# Minibinder contacts on an archaeal flavodoxin-like domain

A helix-borne phenylalanine marked this site on the target, a flavodoxin-like domain-containing protein from Euryarchaeota. Nonpolar side chains surrounded it, with acidic loop residues to one side. Every structure and binding effect here came from a prediction model, and none was measured.

Target sequence: MTNNLLVYDTKYGSTEIIARWISEEMKGIEVKKASEIESIKDYSLIVIGSPDYDDKPIESISKFIEKFYEDLKQKKIAIFVVCNDLEEAEYQGKQLGGKFNLEILKRELPKENIVLEEVMGGVFNPKILDENDQEKIVNFFNGIGRDIKKEDLISMPILNKLDRSRCNQFVDKLKEI

Starting binder: MANIKKASPKTKKALRAVKKTPGTPSIKMMNLGFAVIDAKKEGDEEALLELFKAAQKSFTPEQVAEFADEFINA

That phenylalanine, target Phe141, lay against Ile27, Met30, Asn31 and Phe34 on helix 2 of the 74-residue binder. Each variant was built on the best design so far, the incumbent, and compared with it. All edits were to the binder.

## Helix 2 and its flanks

The first variant was Ile27→Thr/Met30→Gln. Ile27 had packed on target Phe140 and Phe141, and Met30 on Phe124, Phe141, Met156 and Leu159. Following these edits, the target was predicted to be bound far worse than by the incumbent. The model could not place the binder reliably. Polar groups probably suited this greasy surface poorly, though either edit could have been responsible.

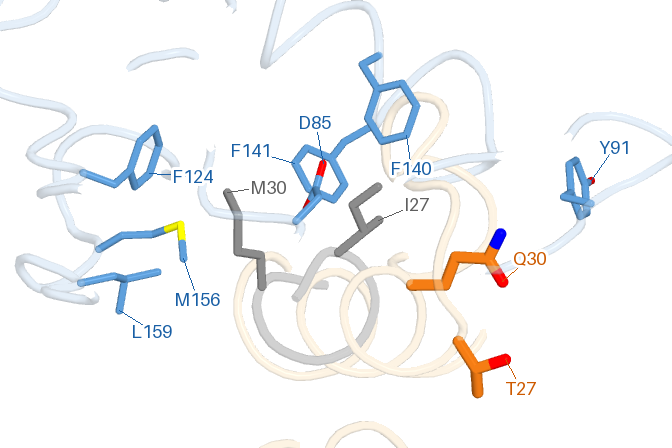
Ile27→Thr/Met30→Gln laid onto the earlier pose near target Phe124, Phe140 and Phe141, with old side chains gray, new ones orange and target residues blue. Here and below, any dashes link polar atoms that lie close in one sampled model; only those that persist from model to model count as bonds in the text.

Ala17→Val/Ile37→Val paired helix 1, where Ala17 had grazed target Arg146, with helix 2, where Ile37 had rested on Ser155 and Met156. The pair counted as a predicted upgrade to binding and became the incumbent. Val37 kept the same partners, while Val17 reached target Ile144, Gly145 and Arg146. The added packing may have helped, but neither edit was tested alone.

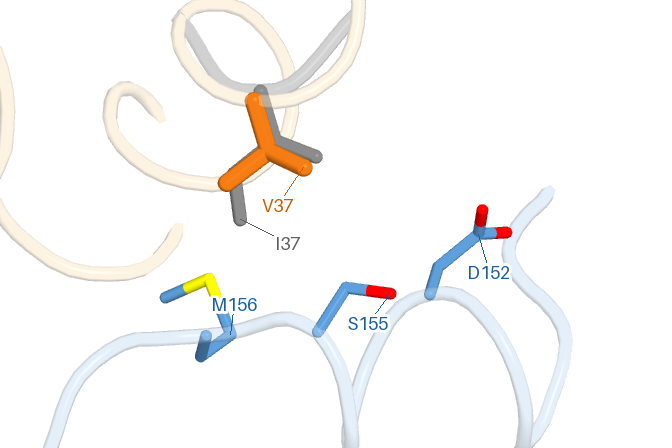
Ile37→Val beside target Asp152, Ser155 and Met156.

Phe34→Tyr added a hydroxyl to the helix 2 ring that had nestled among target Phe141, Ile148, Asp152, Leu153 and Met156. Binding-wise, the modelled variant was severely impaired, with no dependable placement. The pocket probably offered the hydroxyl too little room or no hydrogen-bond partner.

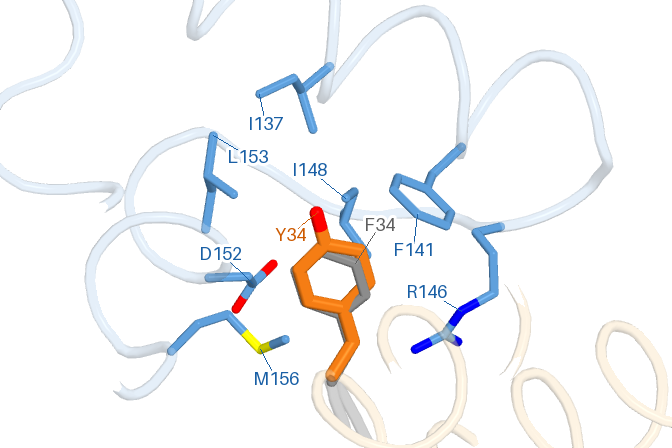
Phe34→Tyr laid onto the earlier pose among target Phe141, Ile148, Leu153 and Met156.

In Lys41→Gln/Phe71→Val, the helix 2 lysine had only brushed target Ser155, whereas Phe71 on helix 4 had covered Met156, Pro157 and Leu159. Applied to this binder, the pair was predicted to be highly detrimental, and the binding mode became uncertain. Losing the large ring seemed the likelier cause, although the edits were not separated.

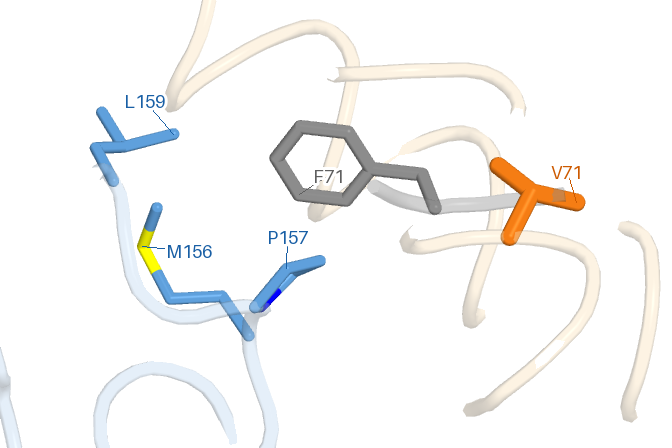
Phe71→Val near target Met156, Pro157 and Leu159.

## The loop facing Glu87

Phe59→Asp changed a residue in the loop after helix 3 that had made no lasting target contact. For this variant, predicted binding improved, and it became the incumbent. The binder shifted: Ser26 gained a backbone hydrogen bond to target Asp85, Ile27 reached Tyr91, and Met29 reached Leu159. Val17 left target Gly145 and Arg146, and Pro25 left Glu87. Asp59 itself lay against Glu87, a like charge, so the benefit probably came from the repositioning.

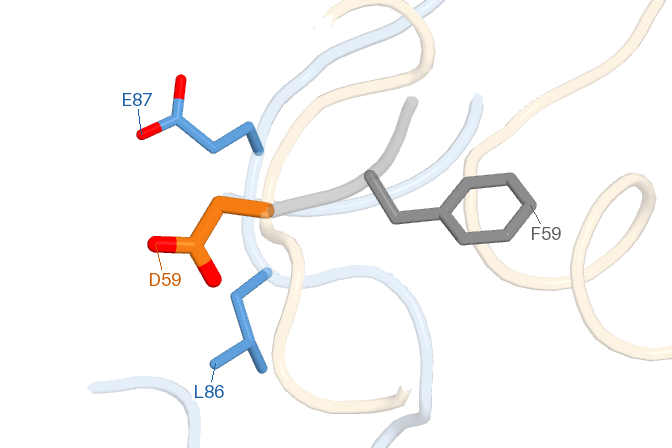
Phe59→Asp near target Leu86 and Glu87, with the old binder laid onto the new pose.

## The Phe141 pocket and the Tyr91 edge

Asn31→Gln/Phe34→Leu altered helix 2 residues that had both touched target Phe141, with Phe34 now also meeting Arg146, Ile148 and Leu153. Following these edits, the target was expected to be bound far worse than by the incumbent. Gln31 stayed on Phe141. Leu34 remained in the pocket and hydrogen-bonded to Arg146 through backbone, but lost Leu153 while gaining Asp152 and Met156. Binder Asp38 formed a salt bridge with Arg146, yet Thr24, Phe52 and Gln56 lost packing elsewhere. Leucine may have seated the helix differently, though Gln31 could have contributed.

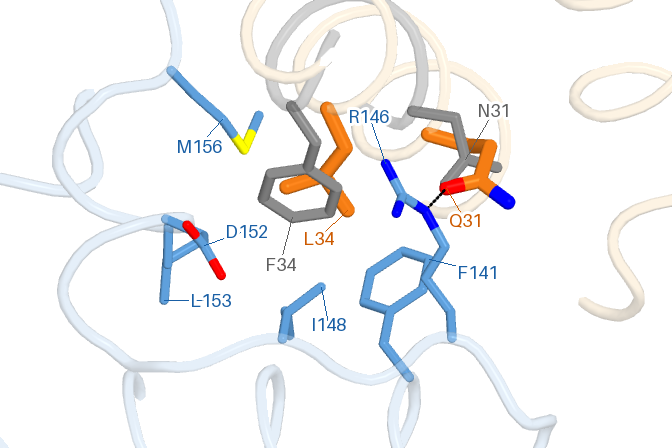
Asn31→Gln/Phe34→Leu with target Phe141, Arg146, Ile148 and Leu153.

Pro25→Arg/Phe34→Glu replaced the proline at the start of helix 2, which had skimmed target Asp85 and Lys161, along with the ring against Phe141, Arg146, Ile148 and Leu153. This was a large predicted downgrade to binding, leaving no trustworthy complex. Burying a carboxylate in a mostly nonpolar pocket near Asp152 was plausibly costly; the share due to Arg25 was unknown.

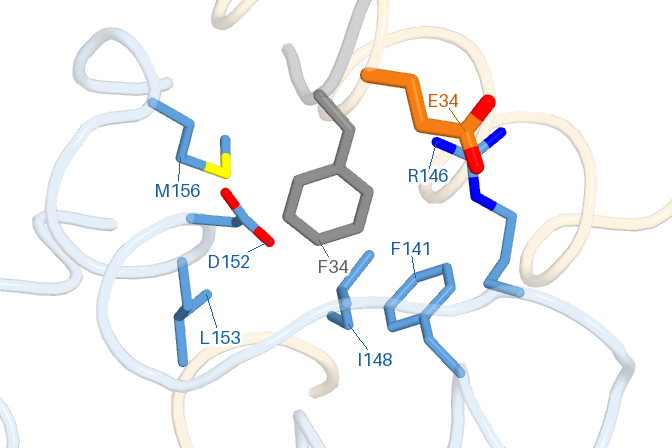
Phe34→Glu laid onto the earlier pose near target Phe141, Arg146 and Asp152.

Gly23→Leu added a side chain in the loop before helix 2, where glycine had hardly reached target Tyr91. Binding-wise, the variant was predicted to be badly impaired. Leu23 packed on Tyr91, but Ile27 lost that contact and Phe52 left target Met156, among other rearrangements. Leucine may have displaced a better-placed neighbour, or the loop may have needed glycine's backbone freedom.

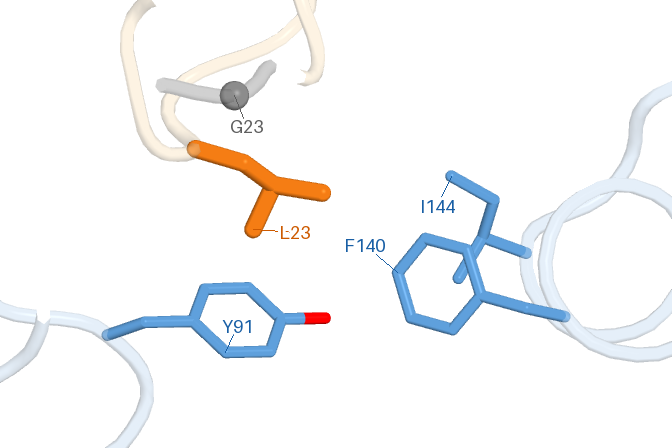
Gly23→Leu beside target Tyr91, Phe140 and Ile144.

Ile27→Val/Val36→Leu fell on helix 2, where Ile27 had spanned target Tyr91, Phe140 and Phe141, and Val36 had touched Pro157. The pair was predicted to be detrimental to binding. Leu36 kept Pro157, and Val27 kept the phenylalanines but no longer reached Tyr91. New packing of Val17 on target Arg146 and Met30 on Ile137 did not compensate. The shorter reach at 27 was a plausible cause, though it was not isolated.

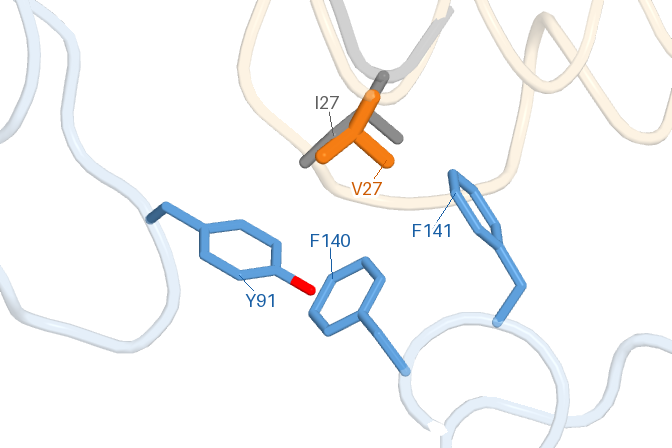
Ile27→Val against target Tyr91, Phe140 and Phe141.

Phe34→Gln put a neutral amide where the ring had contacted target Phe141, Arg146, Ile148 and Leu153. For this variant, predicted binding deteriorated sharply, and no convincing arrangement emerged. Even without a charge, a flexible polar side chain apparently could not replace the ring's packing.

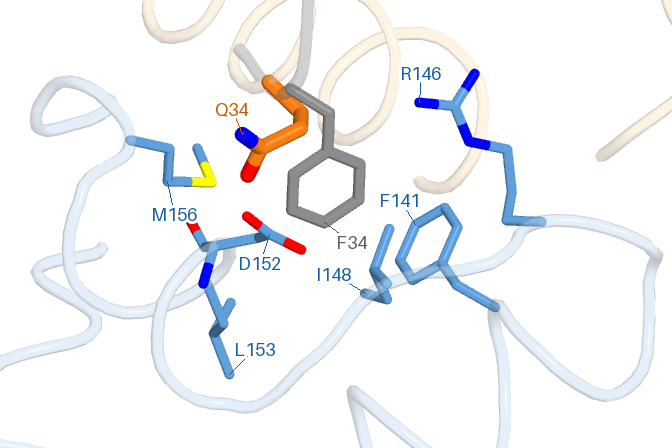
Phe34→Gln laid onto the earlier pose among target Phe141, Ile148 and Leu153.

## Contacts around Pro157 and Asp85

Met29→Ile/Val36→Ile edited helix 2 residues that had lain on target Leu159 and Pro157, respectively. Following these edits, the target was predicted to be bound much worse than by the incumbent. Both isoleucines kept those partners, and Phe34 gained Met156, but binder Thr24, Gln56 and Lys57 lost packing on target Asp85, Asn160 and Lys161, respectively. The branched side chains may have nudged the binder away from these loops; the local contacts did not explain the drop.

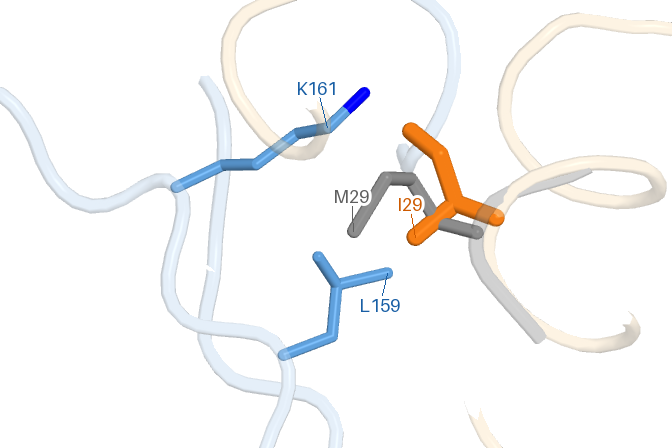
Met29→Ile beside target Leu159 and Lys161.

In Ser26→Asp/Leu49→Arg, the helix 2 serine had hydrogen-bonded to target Asp85 and the backbone of Asn84, while Leu49 on helix 3 had packed on Pro157. The pair amounted to a major predicted downgrade, and the binder's position could not be resolved. Aspartate would have swapped a hydrogen-bond donor for a charge repelled by Asp85, and arginine would have brought charge to a nonpolar contact. Either might have sufficed.

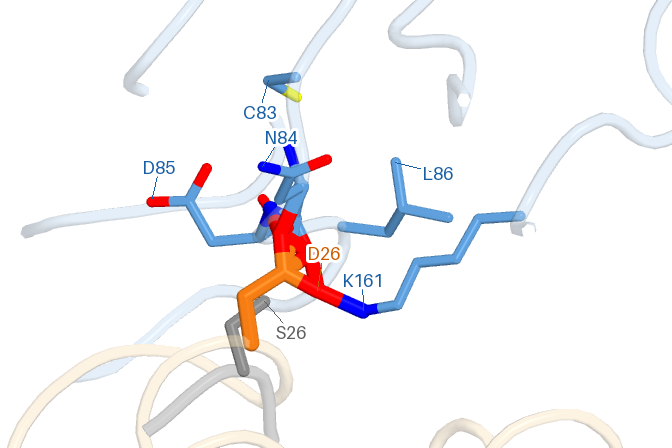
Ser26→Asp near target Asn84, Asp85 and Lys161.

## The central pocket and helices 3 and 4

Phe34→Ile substituted a branched aliphatic side chain for the ring against target Phe141, Arg146, Ile148 and Leu153. Binding-wise, the modelled variant was heavily impaired and lacked a reliable placement. Hydrophobicity alone seemed insufficient. Taken with the other replacements here, this suggested a pocket matched to a flat, wholly nonpolar ring.

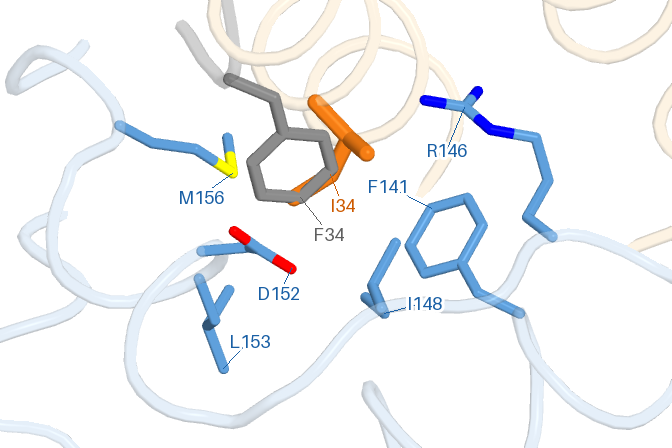
Phe34→Ile laid onto the earlier pose among target Phe141, Ile148, Leu153 and Met156.

Ala68→Val enlarged a helix 4 residue that had no steady contact with the target. Applied to this binder, the edit was predicted to be strongly beneficial, and the variant became the incumbent. Val68 also stayed clear of the target. Elsewhere, Ser26 gained packing on target Asn84, and Phe34 traded Arg146 for Met156. These small changes did not explain the size of the gain; tighter packing within the binder was one possibility.

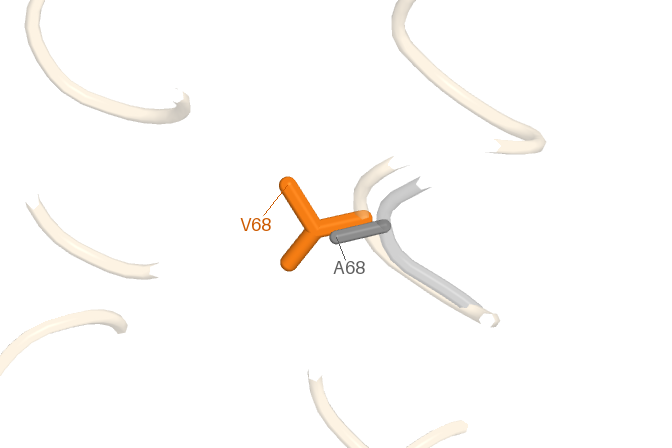
Ala68→Val, with no target residue close enough to be drawn.

In Pro25→Phe/Gln56→Glu, Pro25 had lightly touched target Asp85 and Lys161, and Gln56 on helix 3 had packed on Asn160 and hydrogen-bonded to its backbone. For this variant, predicted binding improved, and it was kept. Phe25 packed on Lys161 and made a backbone hydrogen bond to Asp85. Glu56 retained Asn160, added Leu159 and hydrogen-bonded to Lys161 through backbone. Binder Ser58 gained a backbone hydrogen bond to Lys161 and Asp59 a salt bridge, while Lys57 lost its contacts there. Fuller engagement of this lysine probably helped, though neither edit could be credited alone.

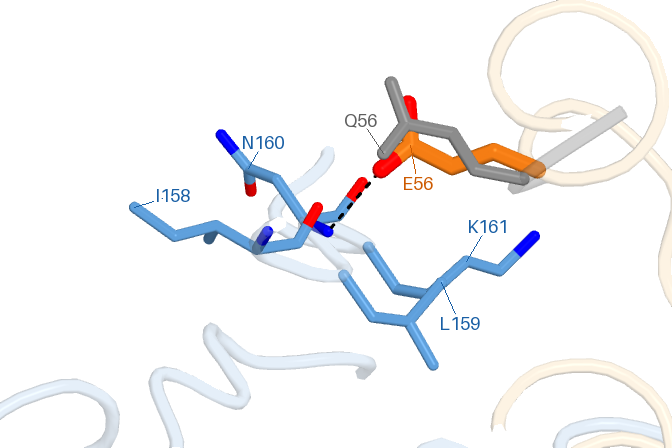
Gln56→Glu with target Leu159, Asn160 and Lys161.

## The complex

The best design carried Ala17→Val/Pro25→Phe/Ile37→Val/Gln56→Glu/Phe59→Asp/Ala68→Val. It was predicted to bind far better than the starting binder, with a confidently modelled interface.

Final binder: MANIKKASPKTKKALRVVKKTPGTFSIKMMNLGFAVVDAKKEGDEEALLELFKAAEKSDTPEQVAEFVDEFINA

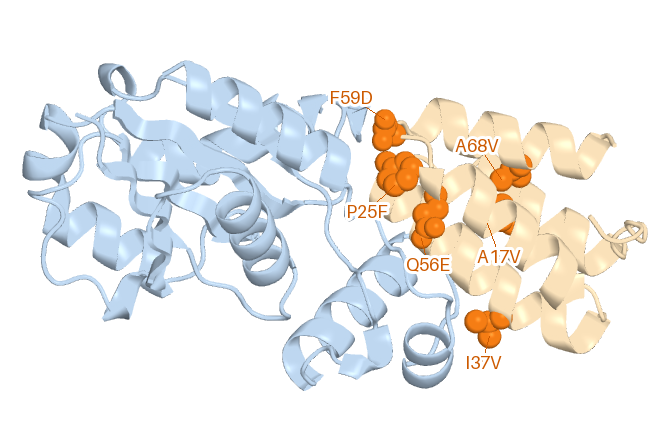
The whole final complex, with the target pale blue, the binder pale orange and side chains that differ from the start as orange spheres.

## Side-chain preferences of the site

The predictions favored a nonpolar helix face over target Phe141. Binder Phe34 was the clearest requirement: tyrosine, glutamine and isoleucine each sharply lowered predicted binding alone, as did leucine and glutamate in paired edits. Paired variants also supported keeping Ile27, long enough to reach target Tyr91, and Met30 against Phe124, Phe141 and Met156. Nonpolar Met29, Val36, Val37, Leu49 and Phe52 covered the target stretch from Met156 to Leu159.

At the edges, the predictions favored small hydrogen-bond donors, Thr24 and Ser26, facing target Asp85, with Phe25, Glu56 and Asp59 around Lys161. Valine was preferred to alanine at binder position 68, away from the interface.

The changes to avoid were polar groups in the nonpolar core, bulk at Gly23 and, less certainly, an acid at position 26 or a small residue in place of Phe71. Even conservative swaps on helix 2 lowered predicted binding when paired, and a new local contact was no guarantee of a better design.